# Substitutions in an antibody Fv against a Stenotrophomonas BLUF domain protein

The target was a BLUF domain-containing protein from an unclassified Stenotrophomonas.

Target sequence: MPIQAISYTSRASPALGLDAVDQLARSAAAFNVQAGVTGLLLFDGSRFLQYLEGPRDGMAVVFARVQNSRSHFDLAELGRGFPGRRFFPYWSMQLLPAEPSDIHGVADADWSRLVLRKSRDEGEPESGVERLARLTVPHWVDRPLAP

Starting heavy and light chains, each numbered sequentially: VH: EVQLVQSGPELKKPGASVKVSCKASGYSFKYNLMNWVRQAPGQGLEWMGWIITDTGEPTYADDFKGRFVFSLDTSVSTAYLQISSLKAEDTAVYYCERYSRDDNWGQGTLVTVSS VL: DIQVTQSPSSLSASVGDRVTITCITSTDIGYNLNWYQQKPGKVPKLLISGTSLLQPGVPSRFSGSGSGTDFTLTISSLQPEDVATYYCLQETFLSWTFGQGTKVEIK

Computed backbone of the complex, before any changes:
Amino acid sequence: MPIQAISYTSRASPALGLDAVDQLARSAAAFNVQAGVTGLLLFDGSRFLQYLEGPRDGMAVVFARVQNSRSHFDLAELGRGFPGRRFFPYWSMQLLPAEPSDIHGVADADWSRLVLRKSRDEGEPESGVERLARLTVPHWVDRPLAP
Amino acid sequence: EVQLVQSGPELKKPGASVKVSCKASGYSFKYNLMNWVRQAPGQGLEWMGWIITDTGEPTYADDFKGRFVFSLDTSVSTAYLQISSLKAEDTAVYYCERYSRDDNWGQGTLVTVSS
Amino acid sequence: DIQVTQSPSSLSASVGDRVTITCITSTDIGYNLNWYQQKPGKVPKLLISGTSLLQPGVPSRFSGSGSGTDFTLTISSLQPEDVATYYCLQETFLSWTFGQGTKVEIK
Repeated sequence: MPIQAISYTSRASPALGLDAVDQLARSAAAFNVQAGVTGLLLFDGSRFLQYLEGPRDGMAVVFARVQNSRSHFDLAELGRGFPGRRFFPYWSMQLLPAEPSDIHGVADADWSRLVLRKSRDEGEPESGVERLARLTVPHWVDRPLAP
Repeated sequence: EVQLVQSGPELKKPGASVKVSCKASGYSFKYNLMNWVRQAPGQGLEWMGWIITDTGEPTYADDFKGRFVFSLDTSVSTAYLQISSLKAEDTAVYYCERYSRDDNWGQGTLVTVSS
Repeated sequence: DIQVTQSPSSLSASVGDRVTITCITSTDIGYNLNWYQQKPGKVPKLLISGTSLLQPGVPSRFSGSGSGTDFTLTISSLQPEDVATYYCLQETFLSWTFGQGTKVEIK
């Protein structure tokens, strides 16, 4: 099955406490593993940025849950497509603490292409996936590798 | 305002078929799930399955694999439940339910199967 | 499909009593459990999603807790308008399952 990917930003609902965000991420992880969906969730205290990837049927259901969640509002899609492989297969949903500048930086990256390159041609902008990948580096040591 | 309007009650004989409709309005039908839920008289709620309104792909609970078929007509934002080879134990209220933060249920369709 | 055991099947309590309803699932579902209320002759109404997230307009006497396989709905002070049947619903990608329901009545 081709891998679909979707990324978006949103504003966290003001009623959320820190425990609720943790529960949200754990609920997403439990659901998403069955859907074959992997991804990342950045949270800076007021905003989310999420990247999701998986088979089309799993993505359809998972993204329907995202769109209908009361945990956030003002969703703005950054990009979607069929990148041909997973970029973050290790987590069904990994919550990453972030600074506002991290979310801003990832959101301002190039989302017209869903790529993770070893090297870029001179002048090519960094992709959103490449910026996300840099933010995952501190978390690699403590997480099991996916197949 | 989101509304799910179901077709009216049905009285059927064993062996017949029935098709229940659920017309949606007030939201974008695409990128959603439509659930079907059964409630036999005096009994609890049973999740029958869902249909992905983007892809038309249905998923059925184990007890509803076979005679129960979900379908869509996206041109009129309508989901359908078809039950073939009706049995007396199919007598129930059938609900459609949009998976939604606002929790949208159809009014229910009573299907009565009697000889 | 995932099995859900809801208990008790019915209960009778006085106005002001604390009421506790439990659901146990056959496998770990994280926090993916909802609670519904159904009053006689009415369609079901979502009270709590994601184990503990109260829907708008639901009185604060309702709360949900738990994780993994064990989940609880609590009514801290039962009111006459809370007479209803309550259902949990487990939500996983492969299937959803309602508990059998708990009928709550006033003594």

All structures and binding effects here are model predictions, and experiments might show something different.

## Candidate 1: heavy E57K, light Y31A/T51A

Heavy Glu57 lay against the target's Asp57, pairing like charges. Light Tyr31 rested on target Gln23, and light Thr51 had no steady contact.

The modelled interface improved, and this candidate became the parent. Heavy Lys57 formed a salt bridge with target Asp57, while light Ala31 kept the Gln23 contact and hydrogen-bonded to target Ser27 through its backbone. Light Ala51 stayed clear of the target. Turning repulsion into attraction probably helped, though no substitution was tested alone.

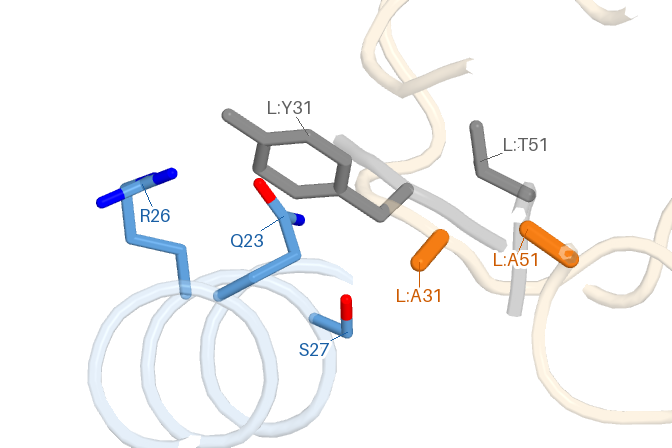
Light Y31A/T51A with target Gln23, Arg26 and Ser27, showing old side chains in gray, new ones in orange and the target in blue. In every panel, a dashed line is a polar contact in that particular model; a bond that most other predictions lack is treated as absent in the text.

## Candidate 2: heavy T55Q

Heavy Thr55 leaned on target Arg56 and hydrogen-bonded to target Asp57.

The modelled interface was essentially unchanged, so the parent stayed. Glutamine kept the Arg56 contact but lost the hydrogen bond, suggesting that this bond mattered little.

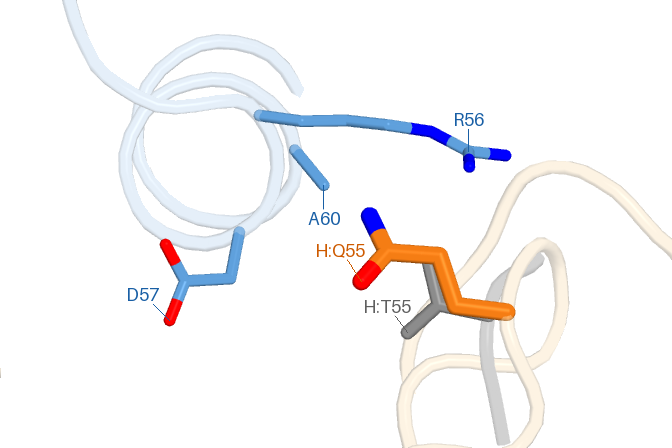
Heavy T55Q with target Arg56, Asp57 and Ala60.

## Candidate 3: light F93W

Light Phe93 nestled among target Phe31, Gln34, Ala35, Gly58 and Val61, its backbone hydrogen-bonding to Gln34.

With tryptophan, the modelled interface deteriorated. The new ring touched only Gln34, and neighbouring light Leu94 lost its contact with that residue. The larger ring was probably too bulky for this mostly nonpolar pocket.

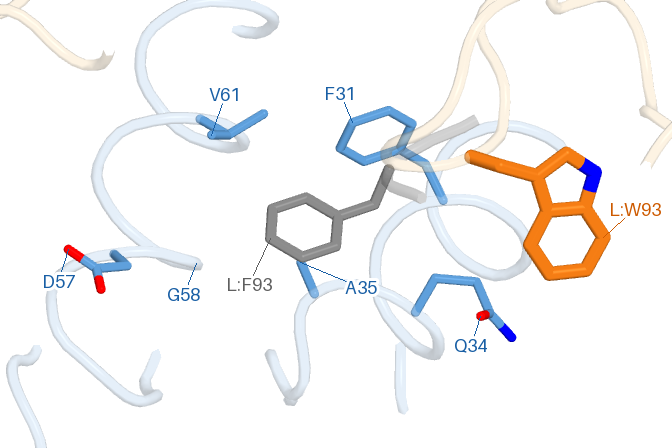
Light F93W with target Phe31, Gln34, Ala35, Gly58 and Val61.

## Candidate 4: heavy I52Y/R101N, light F93S

Heavy Ile52 touched target Asp57 and Val61, and light Phe93 filled its pocket. Heavy Arg101 lay along target Asn68 and Arg70, hydrogen-bonding to both through its backbone and to the backbone of target Ser69 and His72.

The modelled interface deteriorated sharply, and no reliable binding arrangement emerged. Losing the aromatic ring and the long arginine could each have hurt, as could crowding by tyrosine, but their effects could not be separated.

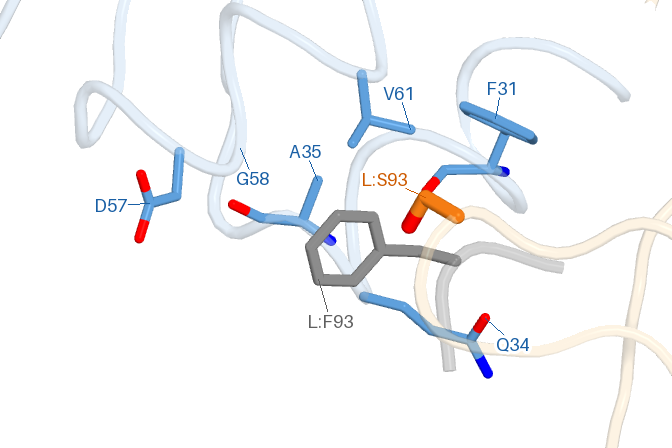
Light F93S with target Phe31, Gln34, Ala35, Gly58 and Val61.

## Candidate 5: heavy S100A, light F93L

Heavy Ser100 only grazed target Asn68, whereas light Phe93 sat between the target helices carrying Phe31 and Val61.

A large deterioration of the modelled interface followed. Heavy Ala100 still grazed Asn68. Light Leu93 reached target Gln34, Ala35 and Val61 but lost Phe31, Gly58 and the backbone hydrogen bond, and light Ala31 and Asn32 lost their bonds to target Ser27. Poorer filling of the pocket was the likelier cause, although the alanine may have contributed.

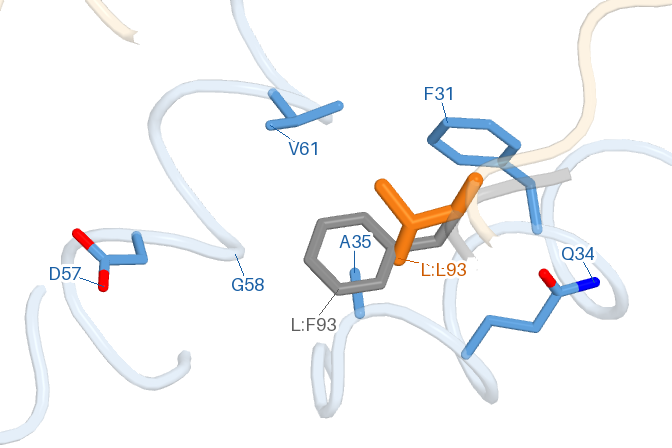
Light F93L with target Phe31, Gln34, Ala35 and Val61.

## Candidate 6: heavy R101L

Heavy Arg101 hydrogen-bonded along the target loop from Ser69 to His72, while sitting close to the like-charged Arg70.

The modelled interface deteriorated. Leucine still touched target Asn68 and Arg70, but of the hydrogen bonds only the one to Asn68 survived, and heavy Asp102 lost its salt bridge to Arg70. Arginine's bonds to the loop apparently outweighed the charge repulsion.

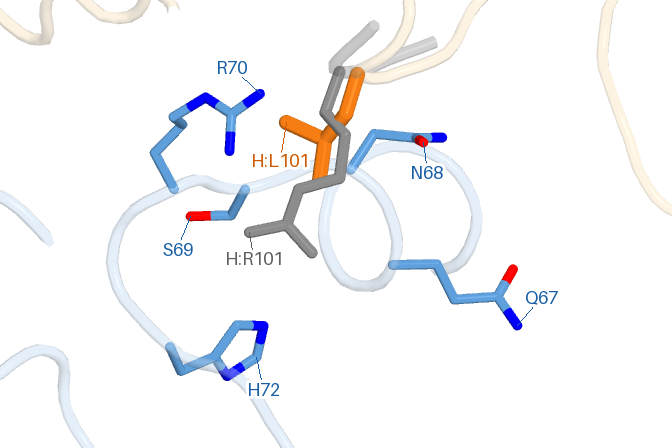
Heavy R101L with target Asn68, Ser69, Arg70 and His72.

## Candidate 7: heavy R101S

Serine replaced the same heavy Arg101, whose side chain reached the backbone of target Ser69 and His72.

Here the modelled interface deteriorated severely. Serine touched target Asn68 and Arg70 and hydrogen-bonded to the Asn68 backbone, but arginine's bonds to the loop were gone, and light Gln55 let go of Arg70. Together with the leucine result, this suggested a need for both length and hydrogen-bond donors.

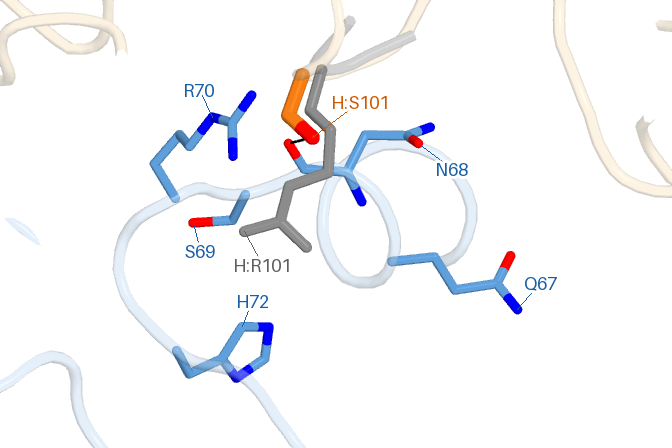
Heavy R101S with target Asn68, Ser69, Arg70 and His72.

## Candidate 8: heavy K57E, light A31Y/T92I

Heavy Lys57 paired with target Asp57, and light Ala31 contacted target Gln23 and Ser27. Light Thr92 brushed target Phe31 and Gln34.

The modelled interface deteriorated greatly, leaving the Fv without a dependable placement. Restored charge repulsion may have played a part. However, the starting design had docked with both heavy Glu57 and light Tyr31, so the isoleucine or the combination was also suspect.

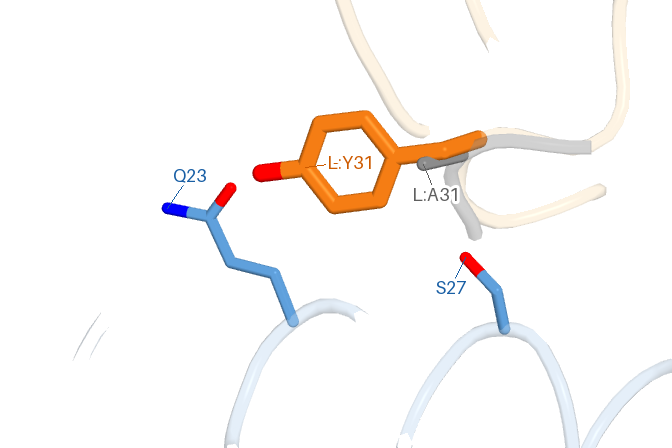
Light A31Y with target Gln23 and Ser27.

## Candidate 9: heavy S100F

Heavy Ser100 made only glancing contact with target Asn68.

Phenylalanine caused the modelled interface to deteriorate. The ring gained no real contact, while adjacent heavy Arg101 lost its hydrogen bond to the target's Ser69 backbone. The extra bulk may have shifted the CDR-H3 loop.

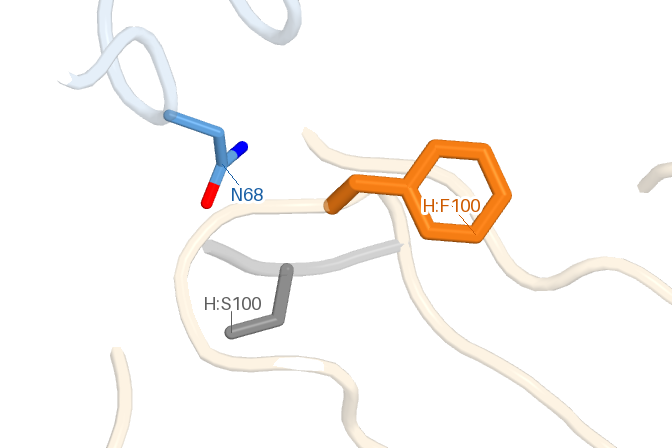
Heavy S100F with target Asn68.

## Candidate 10: light L94R

Light Leu94, in CDR-L3, rested against target Gln34.

The modelled interface improved, making this the new parent. Arginine kept the contact and added a hydrogen bond from its own backbone to Gln34. No salt bridge appeared, so the gain may have come from a better-seated loop, or from a polar side chain suiting a polar neighbour.

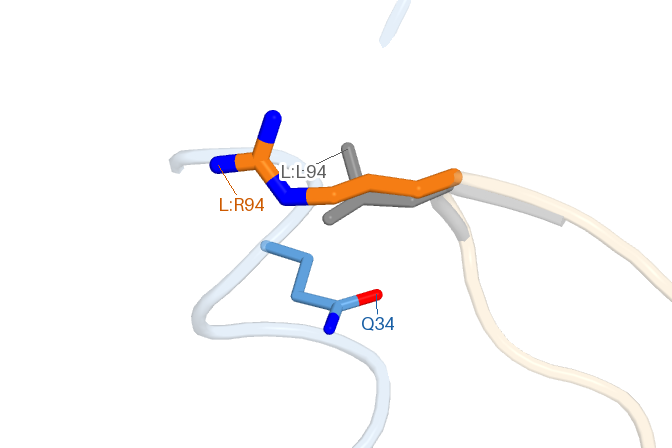
Light L94R with target Gln34.

## Candidate 11: heavy K57E, light A51T/R94L

Heavy Lys57 formed its salt bridge with target Asp57, light Ala51 had no steady contact, and light Arg94 hydrogen-bonded to target Gln34.

Returning all three to their starting residues made the modelled interface deteriorate. Heavy Glu57 again faced a like charge, light Leu94 lacked the backbone bond, and light Thr51 stayed off the target. This fitted the earlier gains without showing how much each reversal cost.

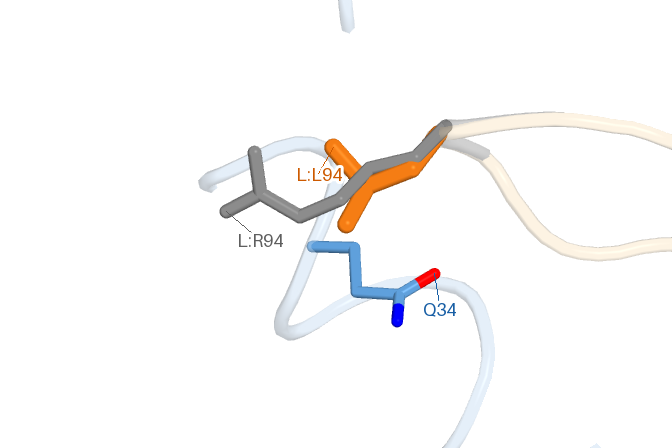
Light R94L with target Gln34.

## Candidate 12: heavy Y99W, light L53I/E91L

Heavy Tyr99 lay on target Ala64 and Arg65, and light Leu53 on target Arg70. Light Glu91 formed a salt bridge with Arg65.

The deterioration in the modelled interface was large. Heavy Trp99 touched target Phe31, Arg65 and Asn68, with a backbone bond to Asn68, but left Ala64. Light Ile53 and Leu91 hardly reached the target. Depriving Arg65 of its acidic partner was a plausible cause, though not an isolated one.

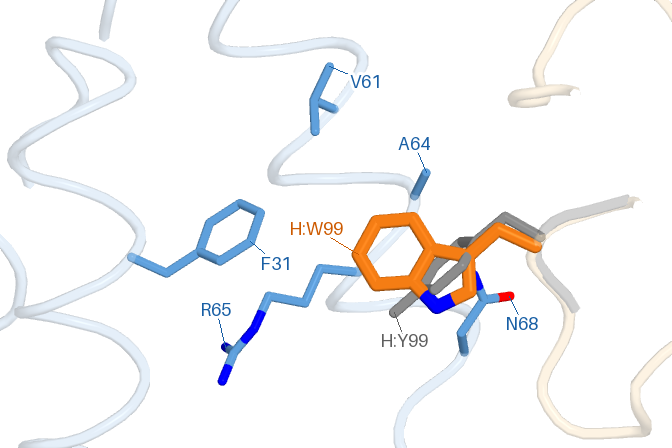
Heavy Y99W with target Phe31, Ala64, Arg65 and Asn68.

## Candidate 13: heavy L33F, light G30S

Heavy Leu33 touched target Val61, while light Gly30 skimmed target Gln23 and Ser27.

This pair improved the modelled interface and was carried forward as the parent. Heavy Phe33 covered target Ala64 as well as Val61, and light Ser30 settled against Ser27, hydrogen-bonding to it and to Gln23. A broader ring on a nonpolar patch and a hydroxyl beside polar residues both made chemical sense, and either could have supplied the gain.

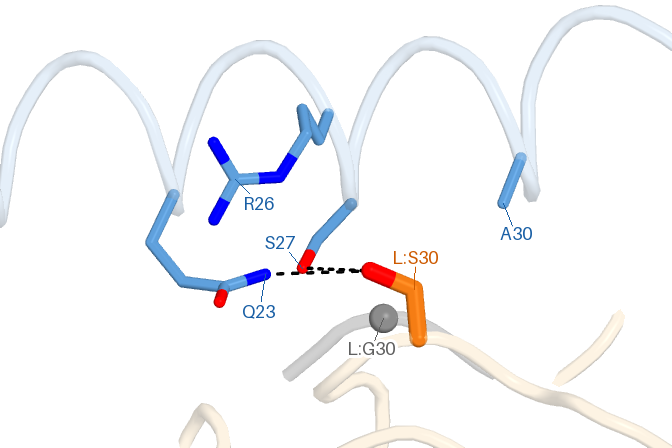
Light G30S with target Gln23, Arg26, Ser27 and Ala30.

## Candidate 14: light P56N/E91P

Light Pro56 rested on target Arg70, and light Glu91 balanced the charge of target Arg65.

The modelled interface deteriorated steeply, with no trustworthy docking. Proline at light 91 could not form the salt bridge and may have distorted CDR-L3, although the change at light 56 could also have mattered.

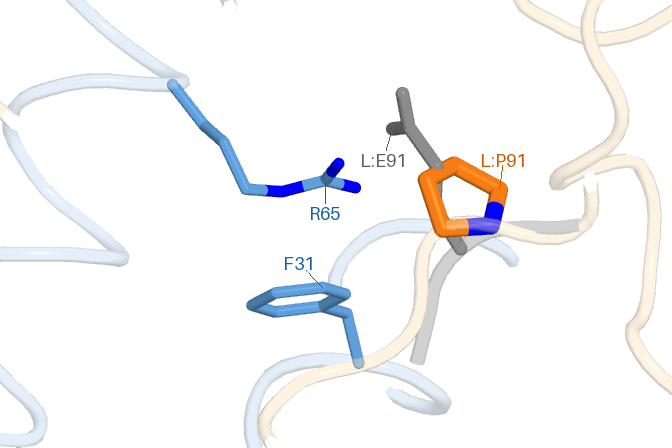
Light E91P, overlaid on the parent's pose, with target Phe31 and Arg65.

## Candidate 15: heavy Y31I/T55L, light E91M

Heavy Tyr31 lightly touched target Ala64, Gln67 and Arg80. Heavy Thr55 contacted target Arg56 and Asp57, and light Glu91 paired with target Arg65.

The modelled interface deteriorated drastically, and the Fv's position became uncertain. Every candidate that removed light Glu91 had fared far worse, pointing to its salt bridge, but each had carried other substitutions too.

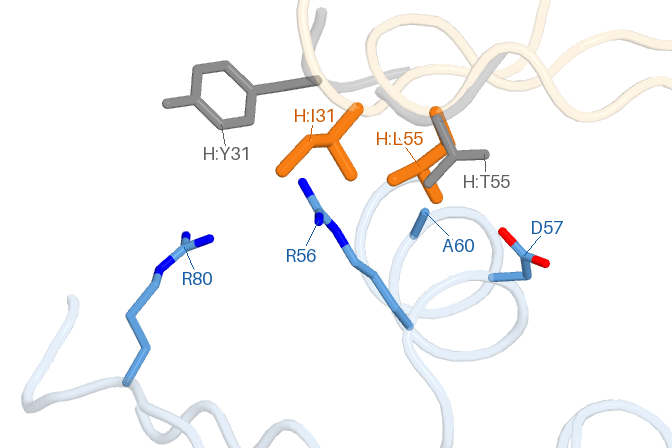
Heavy Y31I/T55L, overlaid on the parent's pose, with target Arg56, Asp57, Ala60 and Arg80.

## The final design and what the target wants

Candidate 13 was the best overall, carrying heavy L33F/E57K and light G30S/Y31A/T51A/L94R. Its modelled interface was confidently placed and greatly improved over the start.

Final sequences: VH: EVQLVQSGPELKKPGASVKVSCKASGYSFKYNFMNWVRQAPGQGLEWMGWIITDTGKPTYADDFKGRFVFSLDTSVSTAYLQISSLKAEDTAVYYCERYSRDDNWGQGTLVTVSS VL: DIQVTQSPSSLSASVGDRVTITCITSTDISANLNWYQQKPGKVPKLLISGASLLQPGVPSRFSGSGSGTDFTLTISSLQPEDVATYYCLQETFRSWTFGQGTKVEIK

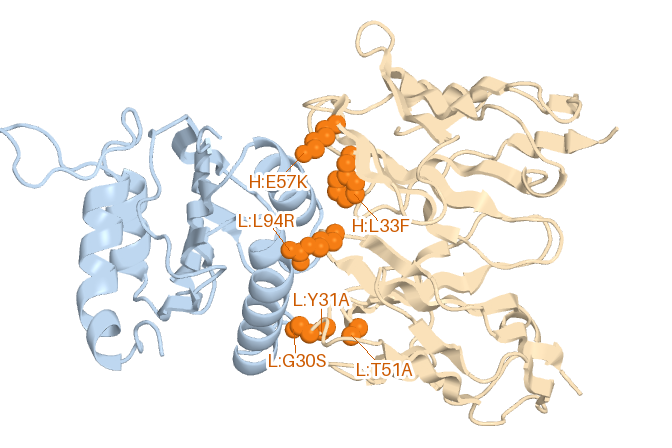
The final complex, with the target in pale blue, the binder in pale orange and side chains that differ from the start as orange spheres.

The predictions favored phenylalanine at light 93, in the pocket around target Phe31 and Ala35, and arginine at heavy 101, reaching the backbone of target Ser69 and His72. Arginine also beat leucine at light 94, beside target Gln34.

Other preferences rested on grouped substitutions or retained contacts. Heavy Phe33, Trp50, Ile52 and Tyr99 gave nonpolar cover to the target's Val61 and Ala64 patch. Small residues at light 30 and 31 hydrogen-bonded to the helix bearing target Gln23 and Ser27. Opposite charges met throughout: heavy Lys57 with target Asp57, and heavy Asp54, light Glu91 and heavy Asp102 with target Arg56, Arg65 and Arg70, respectively.

The predictions argued against resizing light Phe93, shortening heavy Arg101 or adding bulk at heavy 100 and, less directly, against placing an acid opposite target Asp57 or removing the one opposite target Arg65.